# Nanobody designs against a bacterial DUF4298 protein

The target was a bacterial protein containing a DUF4298 domain, and the sequence used may represent only one domain of it. Its binding site was a mostly helical surface, with a nonpolar patch among charged side chains and a short run of serines to one side.

Target sequence: MKATLTIEEFPIIRDALKREMALLEAKLQLIKEEVNGFEKRFNMSSSKFIQDFEQGILGDDQAFFEWWGLVRGAIKLEEKMSKIKAVLSS

Starting nanobody: EVQLVESGGGLVRAGGSLRLSCAASLRIVTFLIKFMGWFRQDPGKEREFVAAINWNNDETSYPDSVKGRFTISKDNARNAVYLQMNNLKPEDTAVYYCAVSTEDSTDEEEYDYWGQGTQVTVSS

A model of the two together, with the target as the first chain:
Amino acid sequence: MKATLTIEEFPIIRDALKREMALLEAKLQLIKEEVNGFEKRFNMSSSKFIQDFEQGILGDDQAFFEWWGLVRGAIKLEEKMSKIKAVLSS
Amino acid sequence: EVQLVESGGGLVRAGGSLRLSCAASLRIVTFLIKFMGWFRQDPGKEREFVAAINWNNDETSYPDSVKGRFTISKDNARNAVYLQMNNLKPEDTAVYYCAVSTEDSTDEEEYDYWGQGTQVTVSS
Repeated sequence: MKATLTIEEFPIIRDALKREMALLEAKLQLIKEEVNGFEKRFNMSSSKFIQDFEQGILGDDQAFFEWWGLVRGAIKLEEKMSKIKAVLSS
Repeated sequence: EVQLVESGGGLVRAGGSLRLSCAASLRIVTFLIKFMGWFRQDPGKEREFVAAINWNNDETSYPDSVKGRFTISKDNARNAVYLQMNNLKPEDTAVYYCAVSTEDSTDEEEYDYWGQGTQVTVSS
């Protein structure tokens, strides 16, 4: 029994997913702007920050937990966007 | 953890064209990427900067030796960059490496992840 349907057969769902992608892209851009603010404030790239913070060699400044949360949240958003992109290209 | 895969190298006559491709396989690094670029090197020589693109604003950078002949571009859907090489010269012969930087600089020492390289050979 064949149960697989493609996104091309569901234009309402396809359009909703495209709108969701646009919203997620906008949210990611806002997160990037806030992350850039932390990078300037602490003169440190987010790549180095994540490495040092997760190794426990940075202090426990509350700003670091906010910065960390933003970067990790962005990674989760990118994972969600990748899944939506895969569905839309099926 | 970023894996970079180059393709498109080969043998071409002087005056010809090639297009190199580089794809990043890990999504997590994509958010942290600031630049992607291309370098080249002959054995026993220092690595030479060829092109870079700012991942966020699409600004490009080239040395004088390739400016006007080479064009870097990106494809967000594929997490890839391309190097279009036109009017190739024998001096362009080298191994071409794709690289990713998560820092706010295009300096070679700021590139954290490197591909394995693809050979480009330009015959006279």

Residues are numbered sequentially along each chain, not by an antibody scheme. Every structure and binding effect described here was computed, and none was measured.

The nanobody's CDR1 loop placed Phe31 on the nonpolar patch, Leu32 against the target's Ser46 and Lys34 in a salt bridge with the target's Glu39. CDR3 hydrogen-bonded to the target's Ser45 and Ser47. Each design was built on and compared with the best so far, called the template.

## CDR1 and the helical face

The design with lysine in place of Arg27, aspartate in place of Phe31 and arginine in place of Glu103 was predicted to bind less strongly. No reliable pose emerged. Phe31 had rested on the target's Leu28, Ile31, Lys32, Val35, Val71, Ala74 and Glu78, a largely nonpolar surface likely to suit a carboxylate poorly. The loss of Glu103's hydrogen bond to the target's Ser45 may also have mattered.

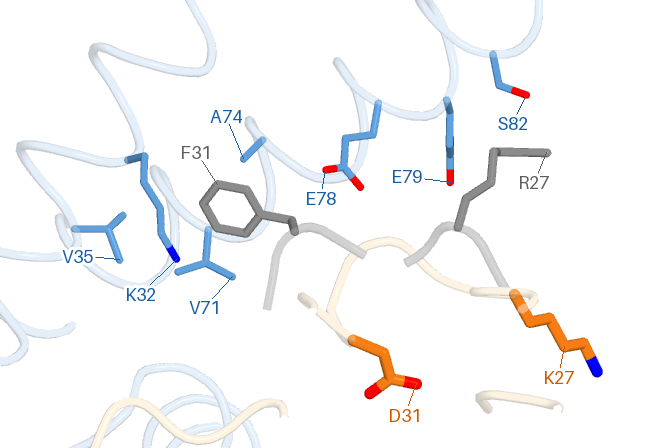
Aspartate in place of Phe31 and lysine in place of Arg27, overlaid on the earlier pose near the target's Val35, Glu78 and Glu79, with old side chains gray, new ones orange and target residues blue. These views use one predicted model apiece and draw its polar contacts as dashes; a bond that most other predictions lack is treated as absent in the text.

With leucine in place of Ile28, glutamate in place of Phe31, threonine in place of Leu32 and serine in place of Thr102, the nanobody was predicted to bind more weakly. Its position on the target was again uncertain. An acid at the nonpolar patch was a plausible cause, though Leu32 and Thr102 had also held the target's Ser46 and Ser47, respectively.

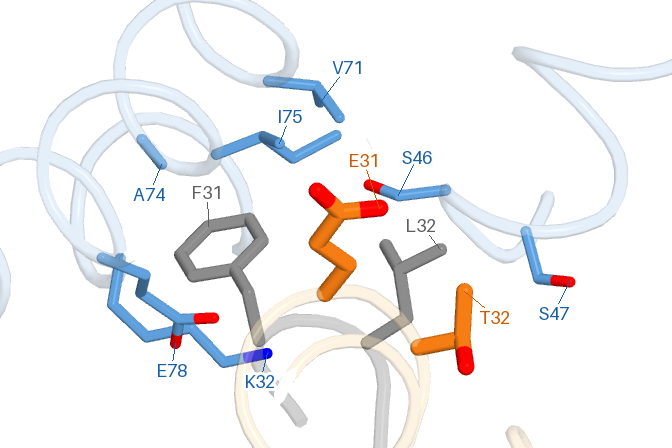
Glutamate in place of Phe31 and threonine in place of Leu32, overlaid on the earlier pose near the target's Ser46, Val71 and Glu78.

The predicted consequence of glycine in place of Arg27 was essentially preserved binding. Neither residue kept a stable contact with the target, so there was apparently little to lose. The starting nanobody remained the template.

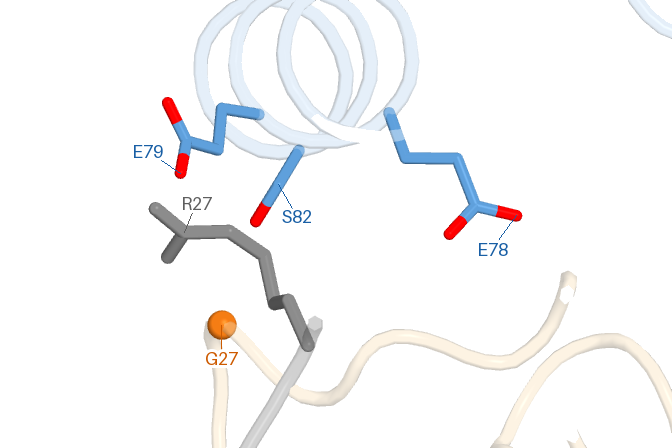
Glycine in place of Arg27, near the target's Glu78, Glu79 and Ser82.

## CDR3 and the flanks of the nonpolar patch

With asparagine in place of Val29, alanine in place of Thr30, glutamate in place of Thr102 and tyrosine in place of Asp104, the complex showed improved predicted binding. Asp104 had sat near the like charge of the target's Glu39, whereas the neutral tyrosine hydrogen-bonded to it, presumably turning repulsion into attraction. Glu102 kept the hydrogen bond to the target's Ser47 and added packing there. Asn29 reached the target's Ile75, and Ala30's backbone hydrogen-bonded to the target's Glu78. No change could be credited alone, and all four entered the template.

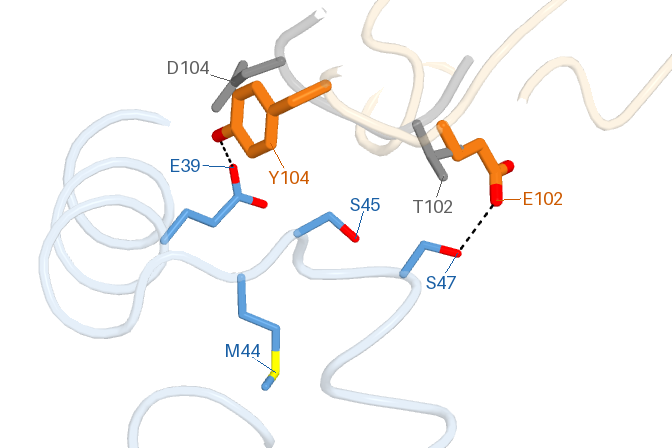
Glutamate in place of Thr102 and tyrosine in place of Asp104, with the target's Glu39, Ser45 and Ser47.

The design with glycine in place of Ala30 was computed to bind far less strongly. It had no dependable pose. Alanine's bond to the target's Glu78 used the backbone, which glycine also has, so the likelier explanation was that added flexibility unsettled the loop.

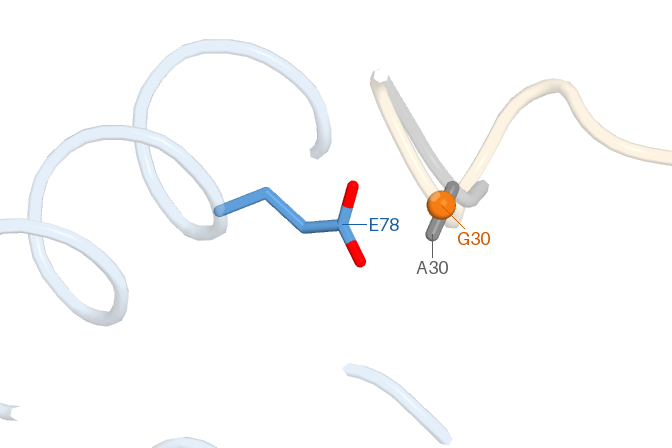
Glycine in place of Ala30, beside the target's Glu78.

Given proline in place of Leu26, tyrosine in place of Phe31, lysine in place of Glu102 and arginine in place of Tyr104, the nanobody was expected to bind much more weakly. It could not be placed with confidence. Proline lacks a backbone NH and might have disrupted Leu26's hydrogen bond to the target's Ser82, while tyrosine brought a hydroxyl to the nonpolar patch. Both CDR3 changes also replaced hydrogen-bonding residues, leaving the cause unresolved.

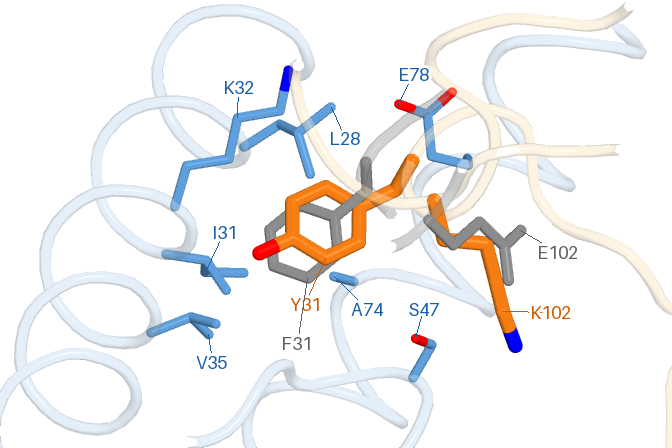
Tyrosine in place of Phe31 and lysine in place of Glu102, with the target's Val35, Ser47, Ala74 and Glu78.

The computed consequence of tyrosine in place of Asn29, alanine in place of Phe31 and glutamate in place of Lys34 was greatly weakened binding. No trustworthy pose was found. Alanine would cover little of the patch, and glutamate would face the target's Glu39 with a like charge where lysine had formed a salt bridge. A ring at position 29 may have compounded these problems.

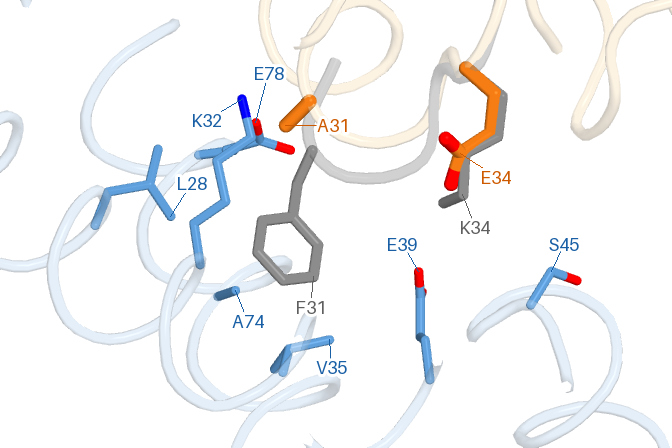
Alanine in place of Phe31 and glutamate in place of Lys34, overlaid on the earlier pose near the target's Val35, Glu39 and Ala74.

With isoleucine in place of Phe31, aspartate in place of Asn57 and phenylalanine in place of Tyr111, the modelled complex showed improved binding. Isoleucine no longer packed against the target's Val71 but still covered its Lys32, Val35, Ala74 and Glu78, keeping the backbone hydrogen bond to Glu78. The patch apparently needed nonpolar bulk but no aromatic ring. The other two positions had no lasting target contact before or after, while the nanobody's Arg27 gained a salt bridge to the target's Glu79. All three changes were carried forward, their separate contributions unknown.

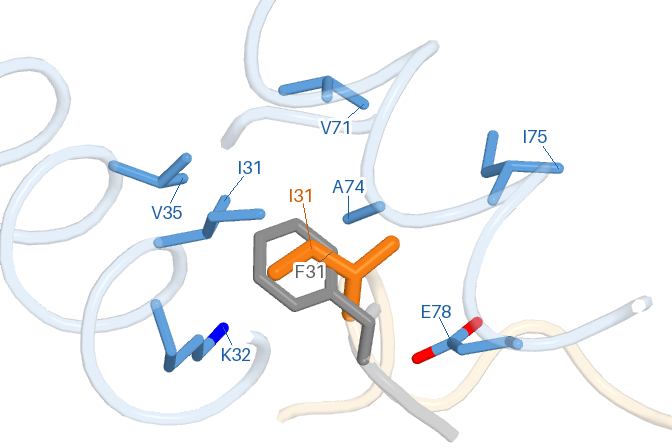
Isoleucine in place of Phe31, among the target's Lys32, Val35, Ala74 and Glu78.

The design with phenylalanine in place of Asn29 was expected to bind far less strongly. Asparagine had lain against the target's Ile75, a seemingly suitable partner for a nonpolar ring, yet no reliable pose emerged. The ring may have been hard to accommodate without shifting the loop.

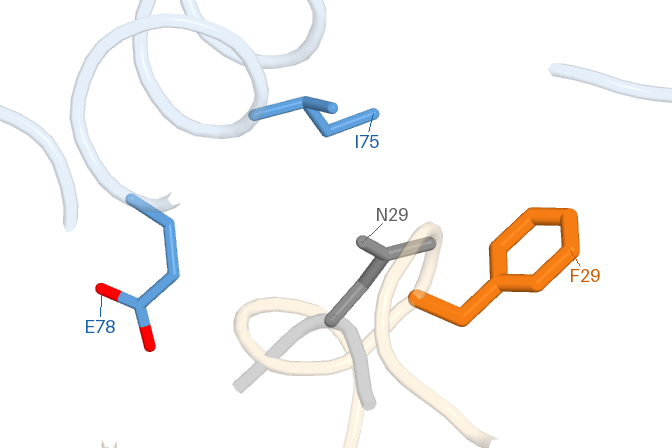
Phenylalanine in place of Asn29, near the target's Ile75 and Glu78.

With serine in place of Asn29, the nanobody was predicted to bind about as strongly as before. Serine only grazed the target's Ile75 and Glu78, and Arg27 lost its bridge to the target's Glu79. A small polar residue seemed sufficient, though the template kept asparagine.

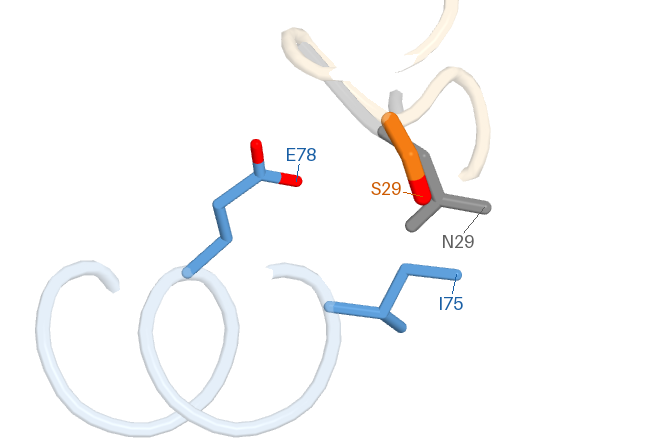
Serine in place of Asn29, near the target's Ile75 and Glu78.

The expected consequence of asparagine in place of Arg27 and glutamine in place of Glu102 was roughly preserved binding. The salt bridge to the target's Glu79 disappeared, suggesting again that it mattered little. Glutamine hydrogen-bonded to and packed on the target's Ser47 as glutamate had, so that contact seemed not to require a charge. Neither change was kept.

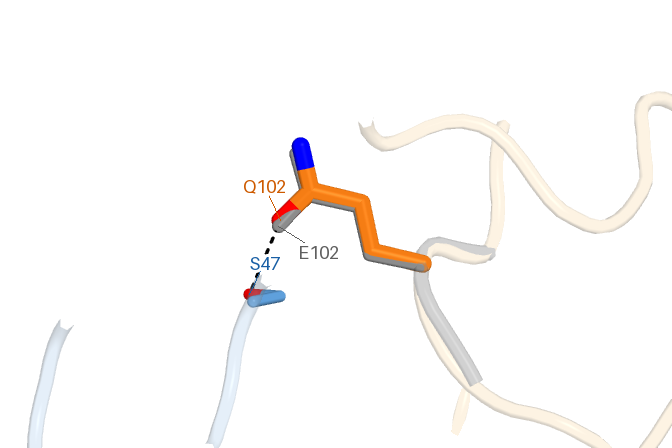
Glutamine in place of Glu102, beside the target's Ser47.

## The interface rim and the loops behind it

With alanine in place of Trp55 and serine in place of Asp112, the complex showed improved computed binding. Neither position steadily touched the target before or after, and Arg27 lost its bridge to the target's Glu79, so the contacts did not explain the gain. Both changes joined the template.

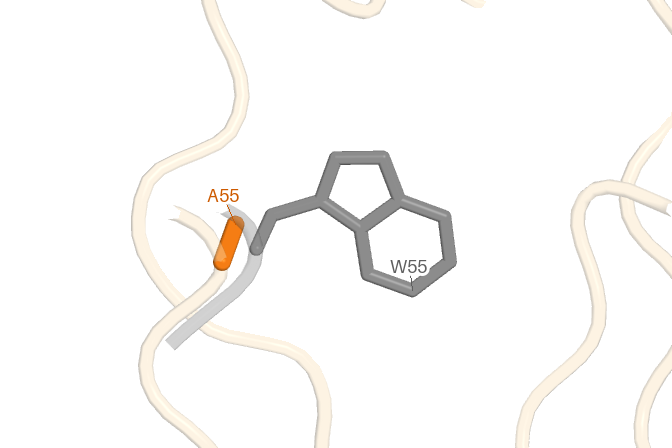
Alanine in place of Trp55, with no target residue close enough to draw.

The design with glutamine in place of Ala30, tyrosine in place of Leu32, lysine in place of Ala55 and tyrosine in place of Asn56 was predicted to bind far less strongly. Several contacts nevertheless grew. Gln30 hydrogen-bonded to the target's Lys32, and Tyr56 packed against that lysine. Tyr32 spread from the target's Ser46 to its Ser47, Val71 and Ile75, while Lys55 stayed clear. However, Tyr104 stopped packing on the target's Glu39 and Ser45, suggesting that the added bulk had unseated CDR3.

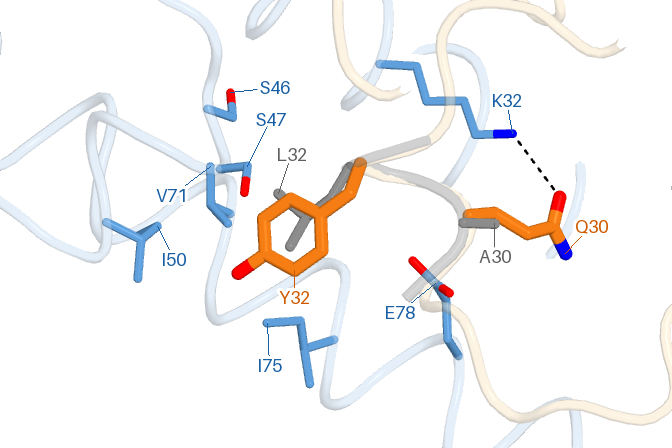
Tyrosine in place of Leu32 and glutamine in place of Ala30, with the target's Lys32, Ser46, Val71 and Glu78.

Given lysine in place of Leu26, glutamate in place of Leu32 and glycine in place of Tyr104, the nanobody was predicted to bind much more weakly. Its pose was uncertain. Leu26 had by then no stable target contact, making the other changes likelier causes. Glycine removed the ring lying on the target's Glu39 and Ser45, and glutamate put a charge where leucine had packed on the target's Ser46.

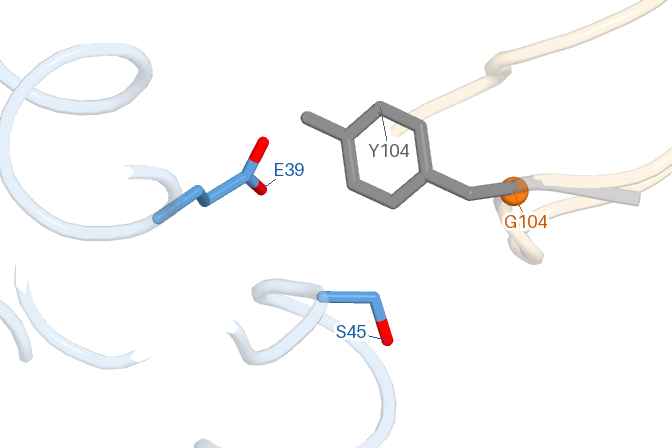
Glycine in place of Tyr104, overlaid on the earlier pose near the target's Glu39 and Ser45.

The predicted consequence of leucine in place of Met36 was strengthened binding. Neither side chain made a lasting target contact, but Arg27 gained a salt bridge to the target's Glu25 and packing on its Met81, while Leu32 extended to the target's Ser47. Leucine may have acted indirectly by adjusting how CDR1 sat. This design became the template.

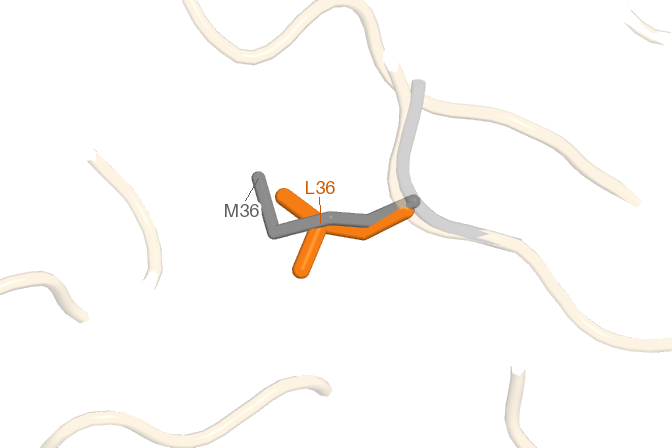
Leucine in place of Met36, with no target residue close enough to draw.

With phenylalanine in place of Asn29, serine in place of Ala30, serine in place of Asn54 and leucine in place of Glu102, the modelled complex showed impaired binding. The ring found room this time, against the target's Ile75, Glu78 and Glu79, but Asn29's backbone bond to the target's Lys32 was gone. Ser30 hydrogen-bonded to the target's Lys32 and Glu78, and position 54 remained out of contact. Leu102 could pack on the target's Ser47 but lost the hydrogen bond, and Arg27 let go of the target's Glu25, Glu78 and Met81. The losses apparently outweighed the gains, and the template was retained.

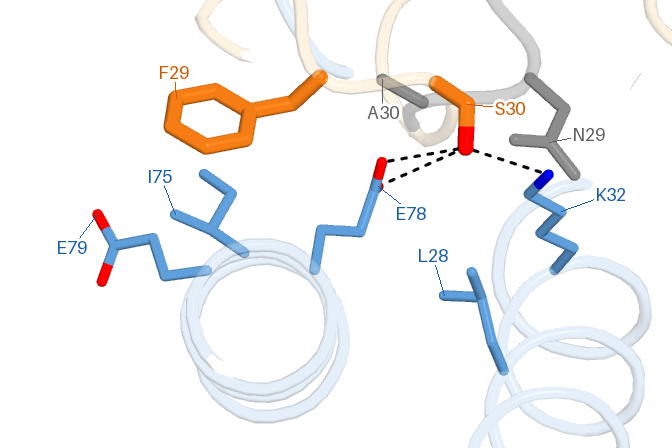
Phenylalanine in place of Asn29 and serine in place of Ala30, with the old binder overlaid on the new pose near the target's Lys32, Ile75 and Glu78.

## What the predictions favored

The best design was the template that gained leucine in place of Met36. It had a confidently modelled interface and was predicted to bind far better than the starting nanobody.

Final sequence: EVQLVESGGGLVRAGGSLRLSCAASLRINAILIKFLGWFRQDPGKEREFVAAINANDDETSYPDSVKGRFTISKDNARNAVYLQMNNLKPEDTAVYYCAVSEEYSTDEEEFSYWGQGTQVTVSS

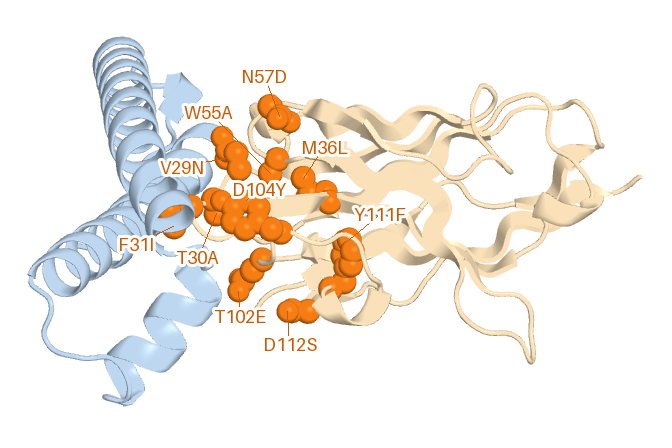
The final complex, with the target pale blue, the nanobody pale orange and side chains that differ from the start as orange spheres.

In CDR1, the predictions favored a substantial nonpolar residue at position 31, covering the target's Val35 and Ala74 with its backbone bonded to Glu78. Around it they favored a small polar residue at 29, alanine at 30, leucine at 32, lysine at 34 opposite the target's Glu39, and leucine in support at 36. Position 27 tolerated glycine and asparagine in earlier templates.

In CDR3, they favored hydrogen-bonding residues at 102 and 103 for the target's Ser47 and Ser45, and tyrosine at 104 against its Glu39.

The clearest things to avoid were glycine at nanobody position 30 and phenylalanine at 29, each tested alone. Combined changes also argued, less directly, against acids, alanine or tyrosine at 31, negative charge facing the target's Glu39, and extra CDR1 or CDR2 bulk that came at the expense of CDR3's packing.